User: What is the target, and where does the antibody sit on it?

Advisor: It is the ATP synthase epsilon chain from Phycisphaerales, possibly just one domain of it. The site consists mostly of strands and loops, with helices contributing at the edge.

User: The target sequence is: MATSFQCTLVTPERQLVDQQVKYASVPAWDGLLGVEPQRAPLMIKLGAGALRLDDESGQSQIYFVSGGFAQMKDNKLSLIADAALPADQIDKAAAQAELNAALEEKAVGEEAIALKKSKVQAARAKLHIAG

The starting antibody Fv is: VH: EVQLQQSGAELVKPGASVKLSCTASGFTFTRLGIHWVKQRPEQGLEWIGRIIAYYDDTKYDPKFQGKATITADTSSNTAYLQLSSLTSEDTAVYYCARLSEPGYWGQGTTLTVSS VL: DIVLTQSQKFMSTSVGDRVSVTCKASQNIGGFLAWYQQKPGQSPKALIYSAKYRYSGVPDRFTGSGSGTDFTLTISNVQSEDLAEYFCQQFDSPPVTFGGGTKLEIK

How should I read the results?

Advisor: Every structure and binding verdict here comes from computation, not experiment. Numbering runs sequentially along each chain, without an antibody numbering scheme. Each round is compared with the current lead, initially the starting design.

User: Heavy-chain Gly33, in CDR-H1, makes a backbone-to-backbone hydrogen bond with target Asp30. Is G33S an upgrade?

Advisor: No, a large predicted downgrade, and the complex has no reliable pose. Serine could in principle make the same bond, so the trouble may be too little room for a side chain, or a backbone shape that favors glycine.

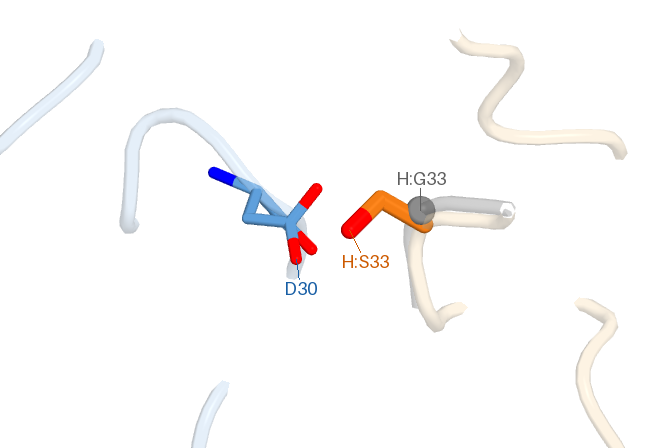
Heavy-chain G33S laid onto the earlier pose beside target Asp30, with the old side chain gray, the new one orange and the target blue. These views use one predicted model apiece and draw its polar contacts as dashes; the text counts only contacts that most of the models share.

User: Heavy-chain Arg31, also in CDR-H1, rests against target Leu32 and hydrogen-bonds to it through the backbone. What does R31D, together with heavy-chain G33N at the Asp30 contact, do to the strength of the complex?

Advisor: It weakens it in the prediction, leaving the pose uncertain. Losing the glycine again is a plausible cause, but the two mutations can't be separated here.

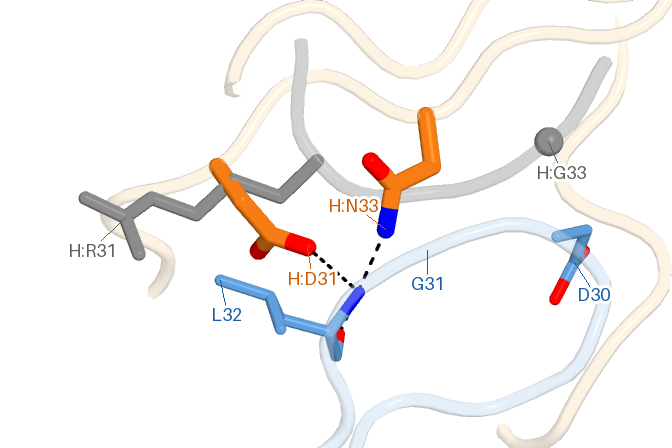
Heavy-chain R31D and G33N with target Asp30, Gly31 and Leu32.

User: Light-chain Asp92, in CDR-L3, holds target Lys45 by a salt bridge and a backbone hydrogen bond. Describe the change in predicted affinity from light-chain D92G plus heavy-chain G33Q, again beside Asp30.

Advisor: Predicted affinity falls sharply, and no dependable pose emerges. Glycine cannot form the salt bridge, but crowding at heavy-chain position 33 might be explanation enough.

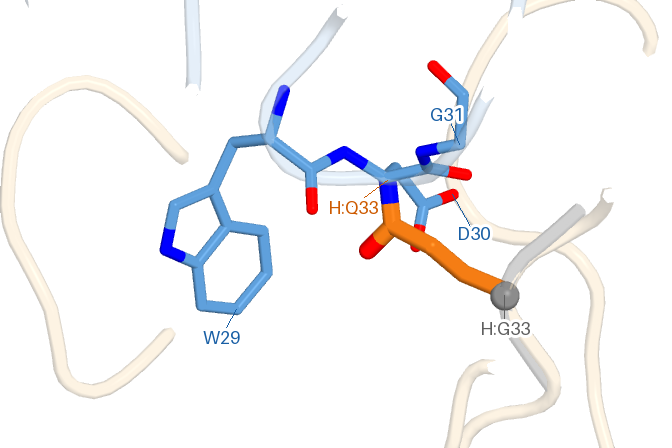
Heavy-chain G33Q laid onto the earlier pose, with target Trp29, Asp30 and Gly31.

User: Heavy-chain Asp57, in CDR-H2, only grazes target Gln121. Should I expect D57Y to leave binding intact, or change it?

Advisor: Expect a change for the worse, with no trustworthy pose. So faint a contact explains little, though the acidic side chain may suit this spot beside a helix better than a bulky ring does.

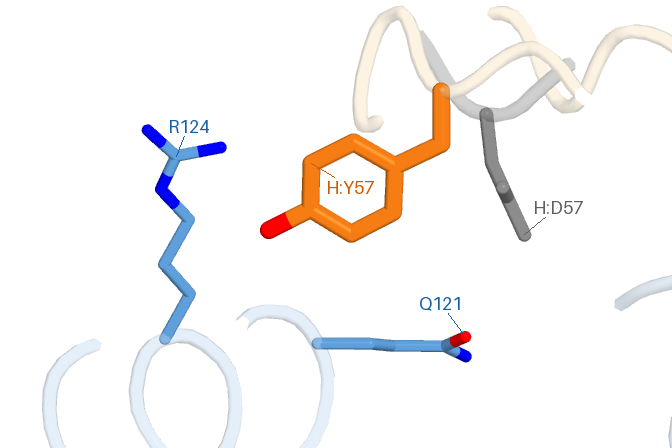
Heavy-chain D57Y with target Gln121 and Arg124.

User: Neither heavy-chain Thr30 in CDR-H1 nor light-chain Tyr55 in CDR-L2 touches the target consistently. Is heavy-chain T30Y with light-chain Y55Q an upgrade?

Advisor: Yes, a predicted upgrade, and it becomes the current lead. Neither new residue makes a steady contact either, so the interface doesn't explain the gain, and neither mutation can be credited alone.

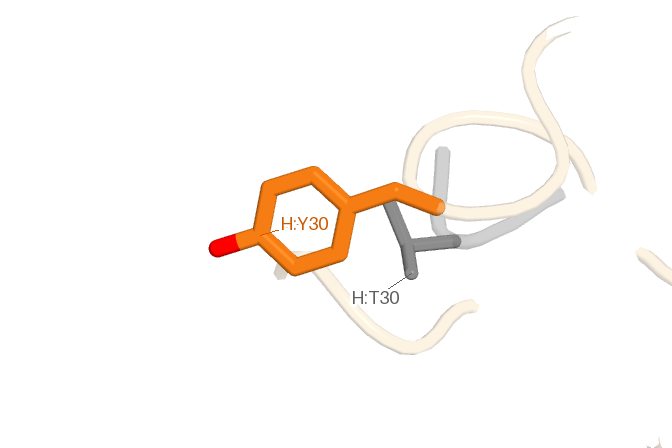
Heavy-chain T30Y, with no target residue near enough to draw.

User: Heavy-chain Arg31 lies on target Leu32, light-chain Asp92 pairs with target Lys45, and light-chain Pro94 in CDR-L3 rests on target Trp29. What do heavy-chain R31D and light-chain D92N and P94Y do to the complex?

Advisor: They are predicted to strengthen it, and all three enter the current lead. Heavy-chain Asp31 keeps both the packing and the backbone bond to Leu32, so arginine seems unnecessary there. Light-chain Asn92 gives up the salt bridge and only brushes Lys45. Light-chain Tyr94 packs against Trp29 and adds a hydrogen bond to its backbone.

Nearby, light-chain Tyr49 gains a hydrogen bond to Trp29 while heavy-chain Arg50 loses one, among other shifts. A better fit around the tryptophan is a reasonable inference, but the credit belongs to the set.

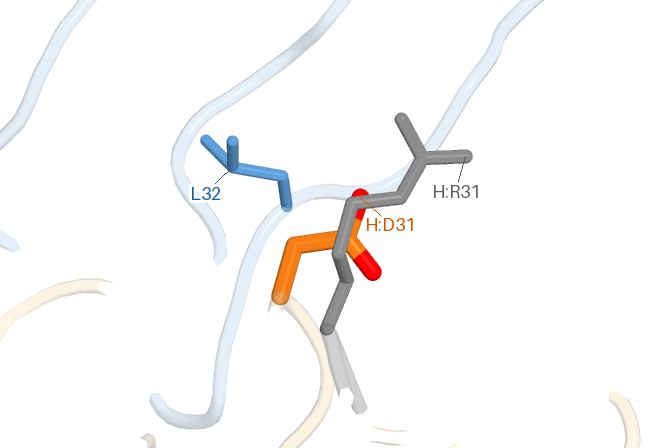
Heavy-chain R31D beside target Leu32.

User: Light-chain Ser50, in CDR-L2, touches target Met43 and hydrogen-bonds to its backbone, while heavy-chain Gly33 bonds to Asp30. Describe the change in predicted affinity from light-chain S50K with heavy-chain G33I.

Advisor: Predicted affinity falls steeply, and the antibody adopts a different pose. Heavy-chain Ile33 now meets target Gln15, and light-chain Lys50 hydrogen-bonds to target Gln61 and Tyr63. Both mutations add bulk where a small residue met the target's backbone, which probably spoils the original fit.

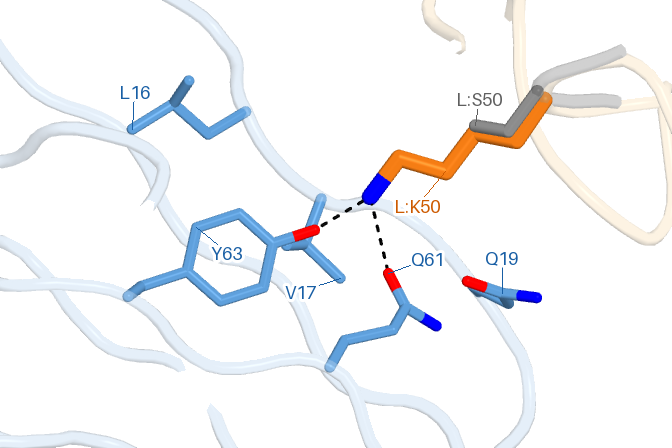
Light-chain S50K, with the old binder laid onto the new pose, near target Leu16, Val17, Gln19, Gln61 and Tyr63.

User: Light-chain Asn92 brushes target Lys45, and light-chain Tyr94 packs and hydrogen-bonds with target Trp29. Should I expect N92Y with Y94G to leave binding intact?

Advisor: No, expect a change much for the worse, without a settled pose. Stripping the ring away from Trp29 is a likely cause, although the added bulk at position 92 could contribute.

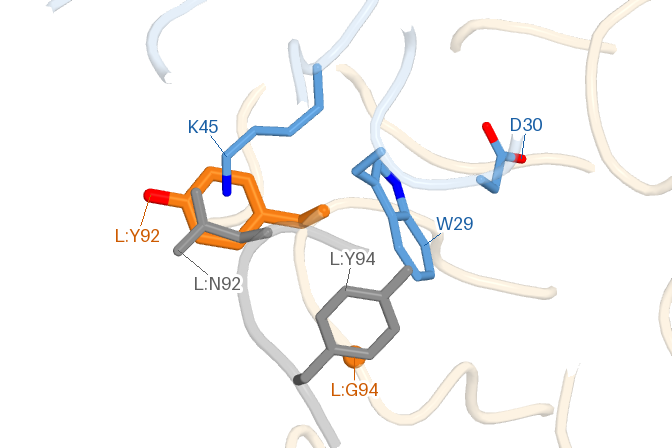
Light-chain N92Y and Y94G with target Trp29, Asp30 and Lys45.

User: Light-chain Phe32, in CDR-L1, lies against target Met43, Lys45 and Phe69. Is F32E an upgrade?

Advisor: No, a major predicted downgrade, and the antibody can't be placed with confidence. Lys45 might look like a partner for glutamate, but methionine, phenylalanine and the lysine's hydrocarbon stem form a greasy patch. Covering it with a charge is probably costly.

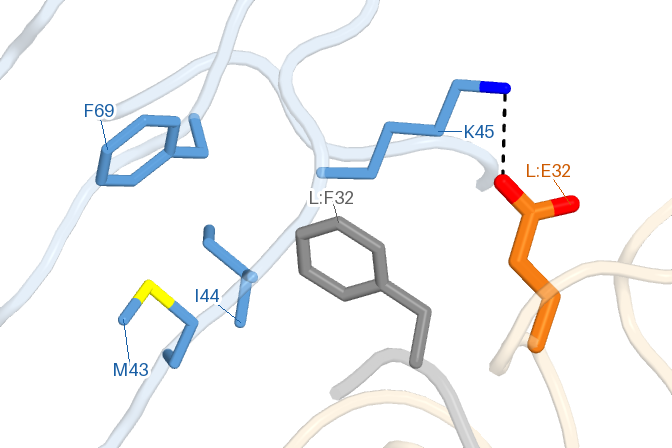
Light-chain F32E with target Met43, Ile44, Lys45 and Phe69.

User: Light-chain Tyr53, in CDR-L2, covers target Pro41, Leu42 and Met43. What does Y53F do to the strength of the complex?

Advisor: Nothing notable in the prediction, so the current lead keeps tyrosine. Phenylalanine covers the same residues, suggesting that the ring does the work and the hydroxyl adds little. Elsewhere, heavy-chain Tyr55 loses contact with target Gly49.

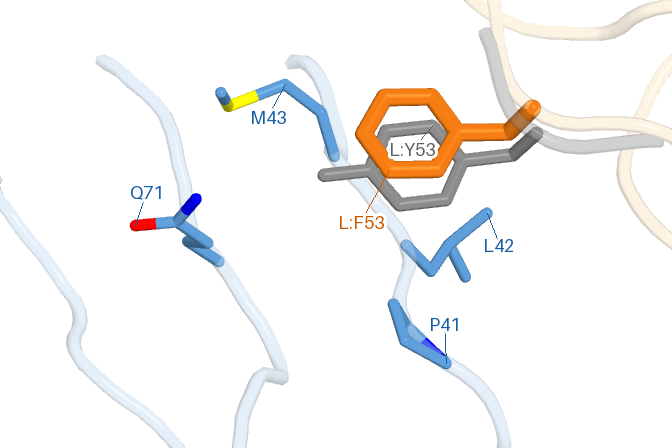
Light-chain Y53F with target Pro41, Leu42, Met43 and Gln71.

User: Back to light-chain Tyr94, with its packing and hydrogen bond at target Trp29. Describe the change in predicted affinity from Y94G alone.

Advisor: Predicted affinity drops a long way, and the pose becomes unreliable. This mutation thus does the damage without N92Y. Proline and tyrosine both give Trp29 a ring to lean on, whereas glycine offers none and may loosen the loop.

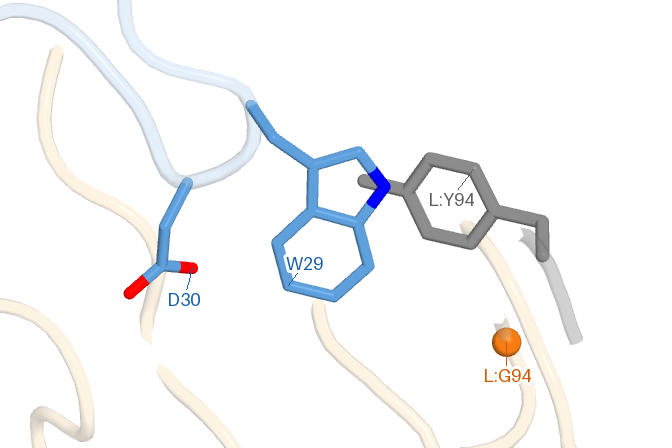
Light-chain Y94G with target Trp29 and Asp30.

User: In CDR-H2, heavy-chain Tyr55 touches target Gly49 and hydrogen-bonds to the backbone of target Ala50, while heavy-chain Asp57 grazes Gln121. Should I expect Y55F with D57A to leave binding intact?

Advisor: No, expect it to get far worse. Neither replacement keeps a steady target contact, although heavy-chain Ser100 picks up a hydrogen bond to target Asp30. The missing hydroxyl may have anchored this loop, but replacing Asp57 also hurt earlier, so either mutation could be responsible.

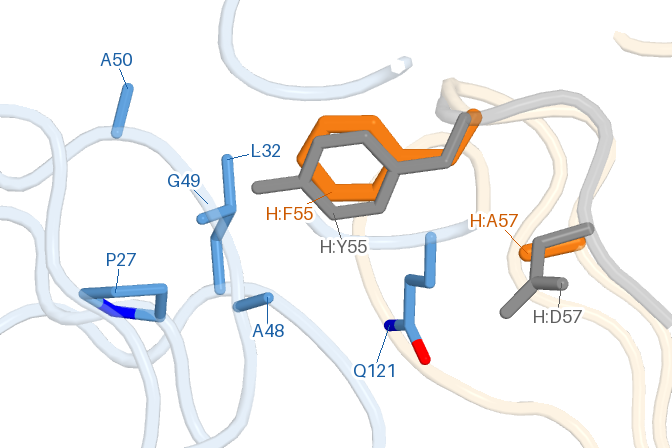
Heavy-chain Y55F and D57A with target Pro27, Leu32, Ala48, Gly49, Ala50 and Gln121.

User: Light-chain Ser50 still touches target Met43 and bonds to its backbone. Is S50M an upgrade?

Advisor: No, a severe predicted downgrade. Methionine still packs against Met43, but the hydrogen bond is gone. Heavy-chain Glu101 also loses its salt bridge to target Arg39, and light-chain Phe32 slips off Met43. New contacts elsewhere don't compensate. As with lysine, a long side chain seems ill suited to a spot where a small hydroxyl can reach the backbone.

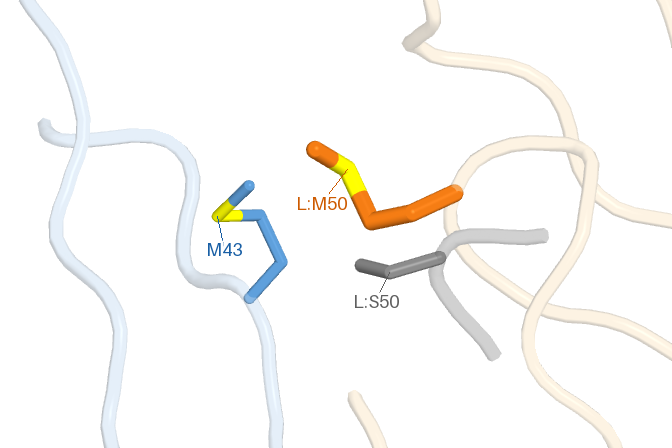
Light-chain S50M beside target Met43.

User: Heavy-chain Phe29, in CDR-H1, has no lasting contact with the target. What does F29I do to the strength of the complex?

Advisor: It strengthens it in the prediction and joins the current lead. Isoleucine makes no steady contact either. This position usually faces into the antibody, so it may adjust how the loop sits, but that is conjecture.

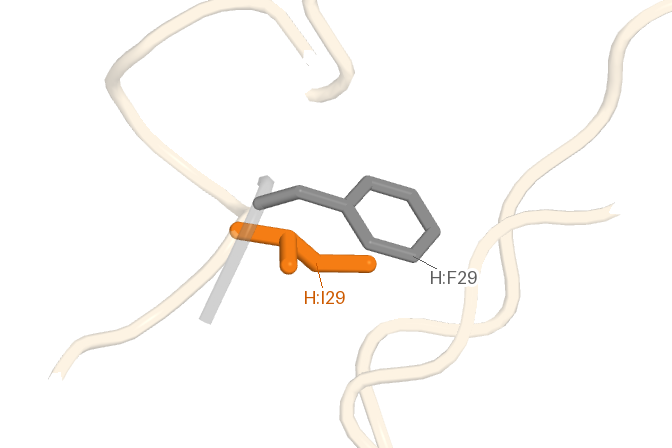
Heavy-chain F29I, with no target residue within drawing range.

User: Heavy-chain Leu32 in CDR-H1 lightly touches target Asp30, Gly31 and Leu32. Heavy-chain Arg50 in CDR-H2 skims target Trp29, and light-chain Tyr53 covers target Pro41 through Met43. Describe the change in predicted affinity from heavy-chain L32Q and R50K with light-chain Y53F.

Advisor: Predicted affinity falls, so the current lead stays. Heavy-chain Gln32 gains a hydrogen bond to the backbone of target Leu32, heavy-chain Lys50 skims Trp29 and Asp30, and light-chain Phe53 keeps its packing. Heavy-chain Glu101 loses a backbone hydrogen bond to Arg39. Since Y53F alone was about neutral, suspicion falls on the heavy-chain pair.

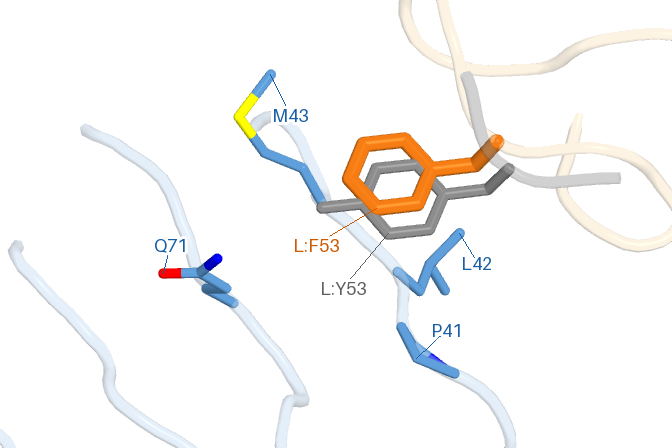
Light-chain Y53F with target Pro41, Leu42, Met43 and Gln71.

User: Which design comes out best overall?

Advisor: The one with heavy-chain F29I, T30Y and R31D and light-chain Y55Q, D92N and P94Y. It is predicted to bind far better than the start, with moderate confidence in its interface.

Its sequence is: VH: EVQLQQSGAELVKPGASVKLSCTASGFTIYDLGIHWVKQRPEQGLEWIGRIIAYYDDTKYDPKFQGKATITADTSSNTAYLQLSSLTSEDTAVYYCARLSEPGYWGQGTTLTVSS VL: DIVLTQSQKFMSTSVGDRVSVTCKASQNIGGFLAWYQQKPGQSPKALIYSAKYRQSGVPDRFTGSGSGTDFTLTISNVQSEDLAEYFCQQFNSYPVTFGGGTKLEIK

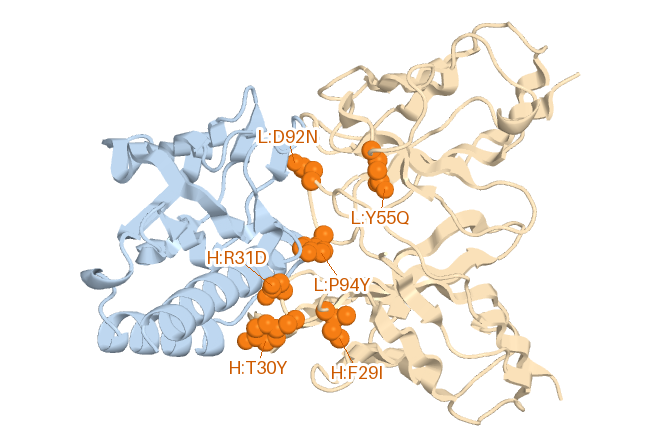
The whole final complex, with the target pale blue, the binder pale orange and the side chains that differ from the start as orange spheres.

User: What does this target want from a binder?

Advisor: The predictions favor surrounding target Trp29 with rings and nonpolar side chains, notably light-chain Tyr94, along with light-chain Tyr49 and Phe91. Along target Asp30 to Leu32, they favor backbone pairing through heavy-chain position 31 and a glycine at 33, with heavy-chain His35 bonding to Asp30.

On the strand around target Met43, they favor a small hydrogen-bonding serine at light-chain 50, phenylalanine at light-chain 32 and either tyrosine or phenylalanine at light-chain 53. Heavy-chain Glu101 pairs with target Arg39, while the salt bridge to target Lys45 appears dispensable. Heavy-chain Tyr55 and Asp57 are best kept, and positions without direct contact, such as heavy-chain 29, are worth exploring.

They disfavor any of the tested side chains at heavy-chain 33, long ones at light-chain 50, a negative charge at light-chain 32 and glycine at light-chain 94.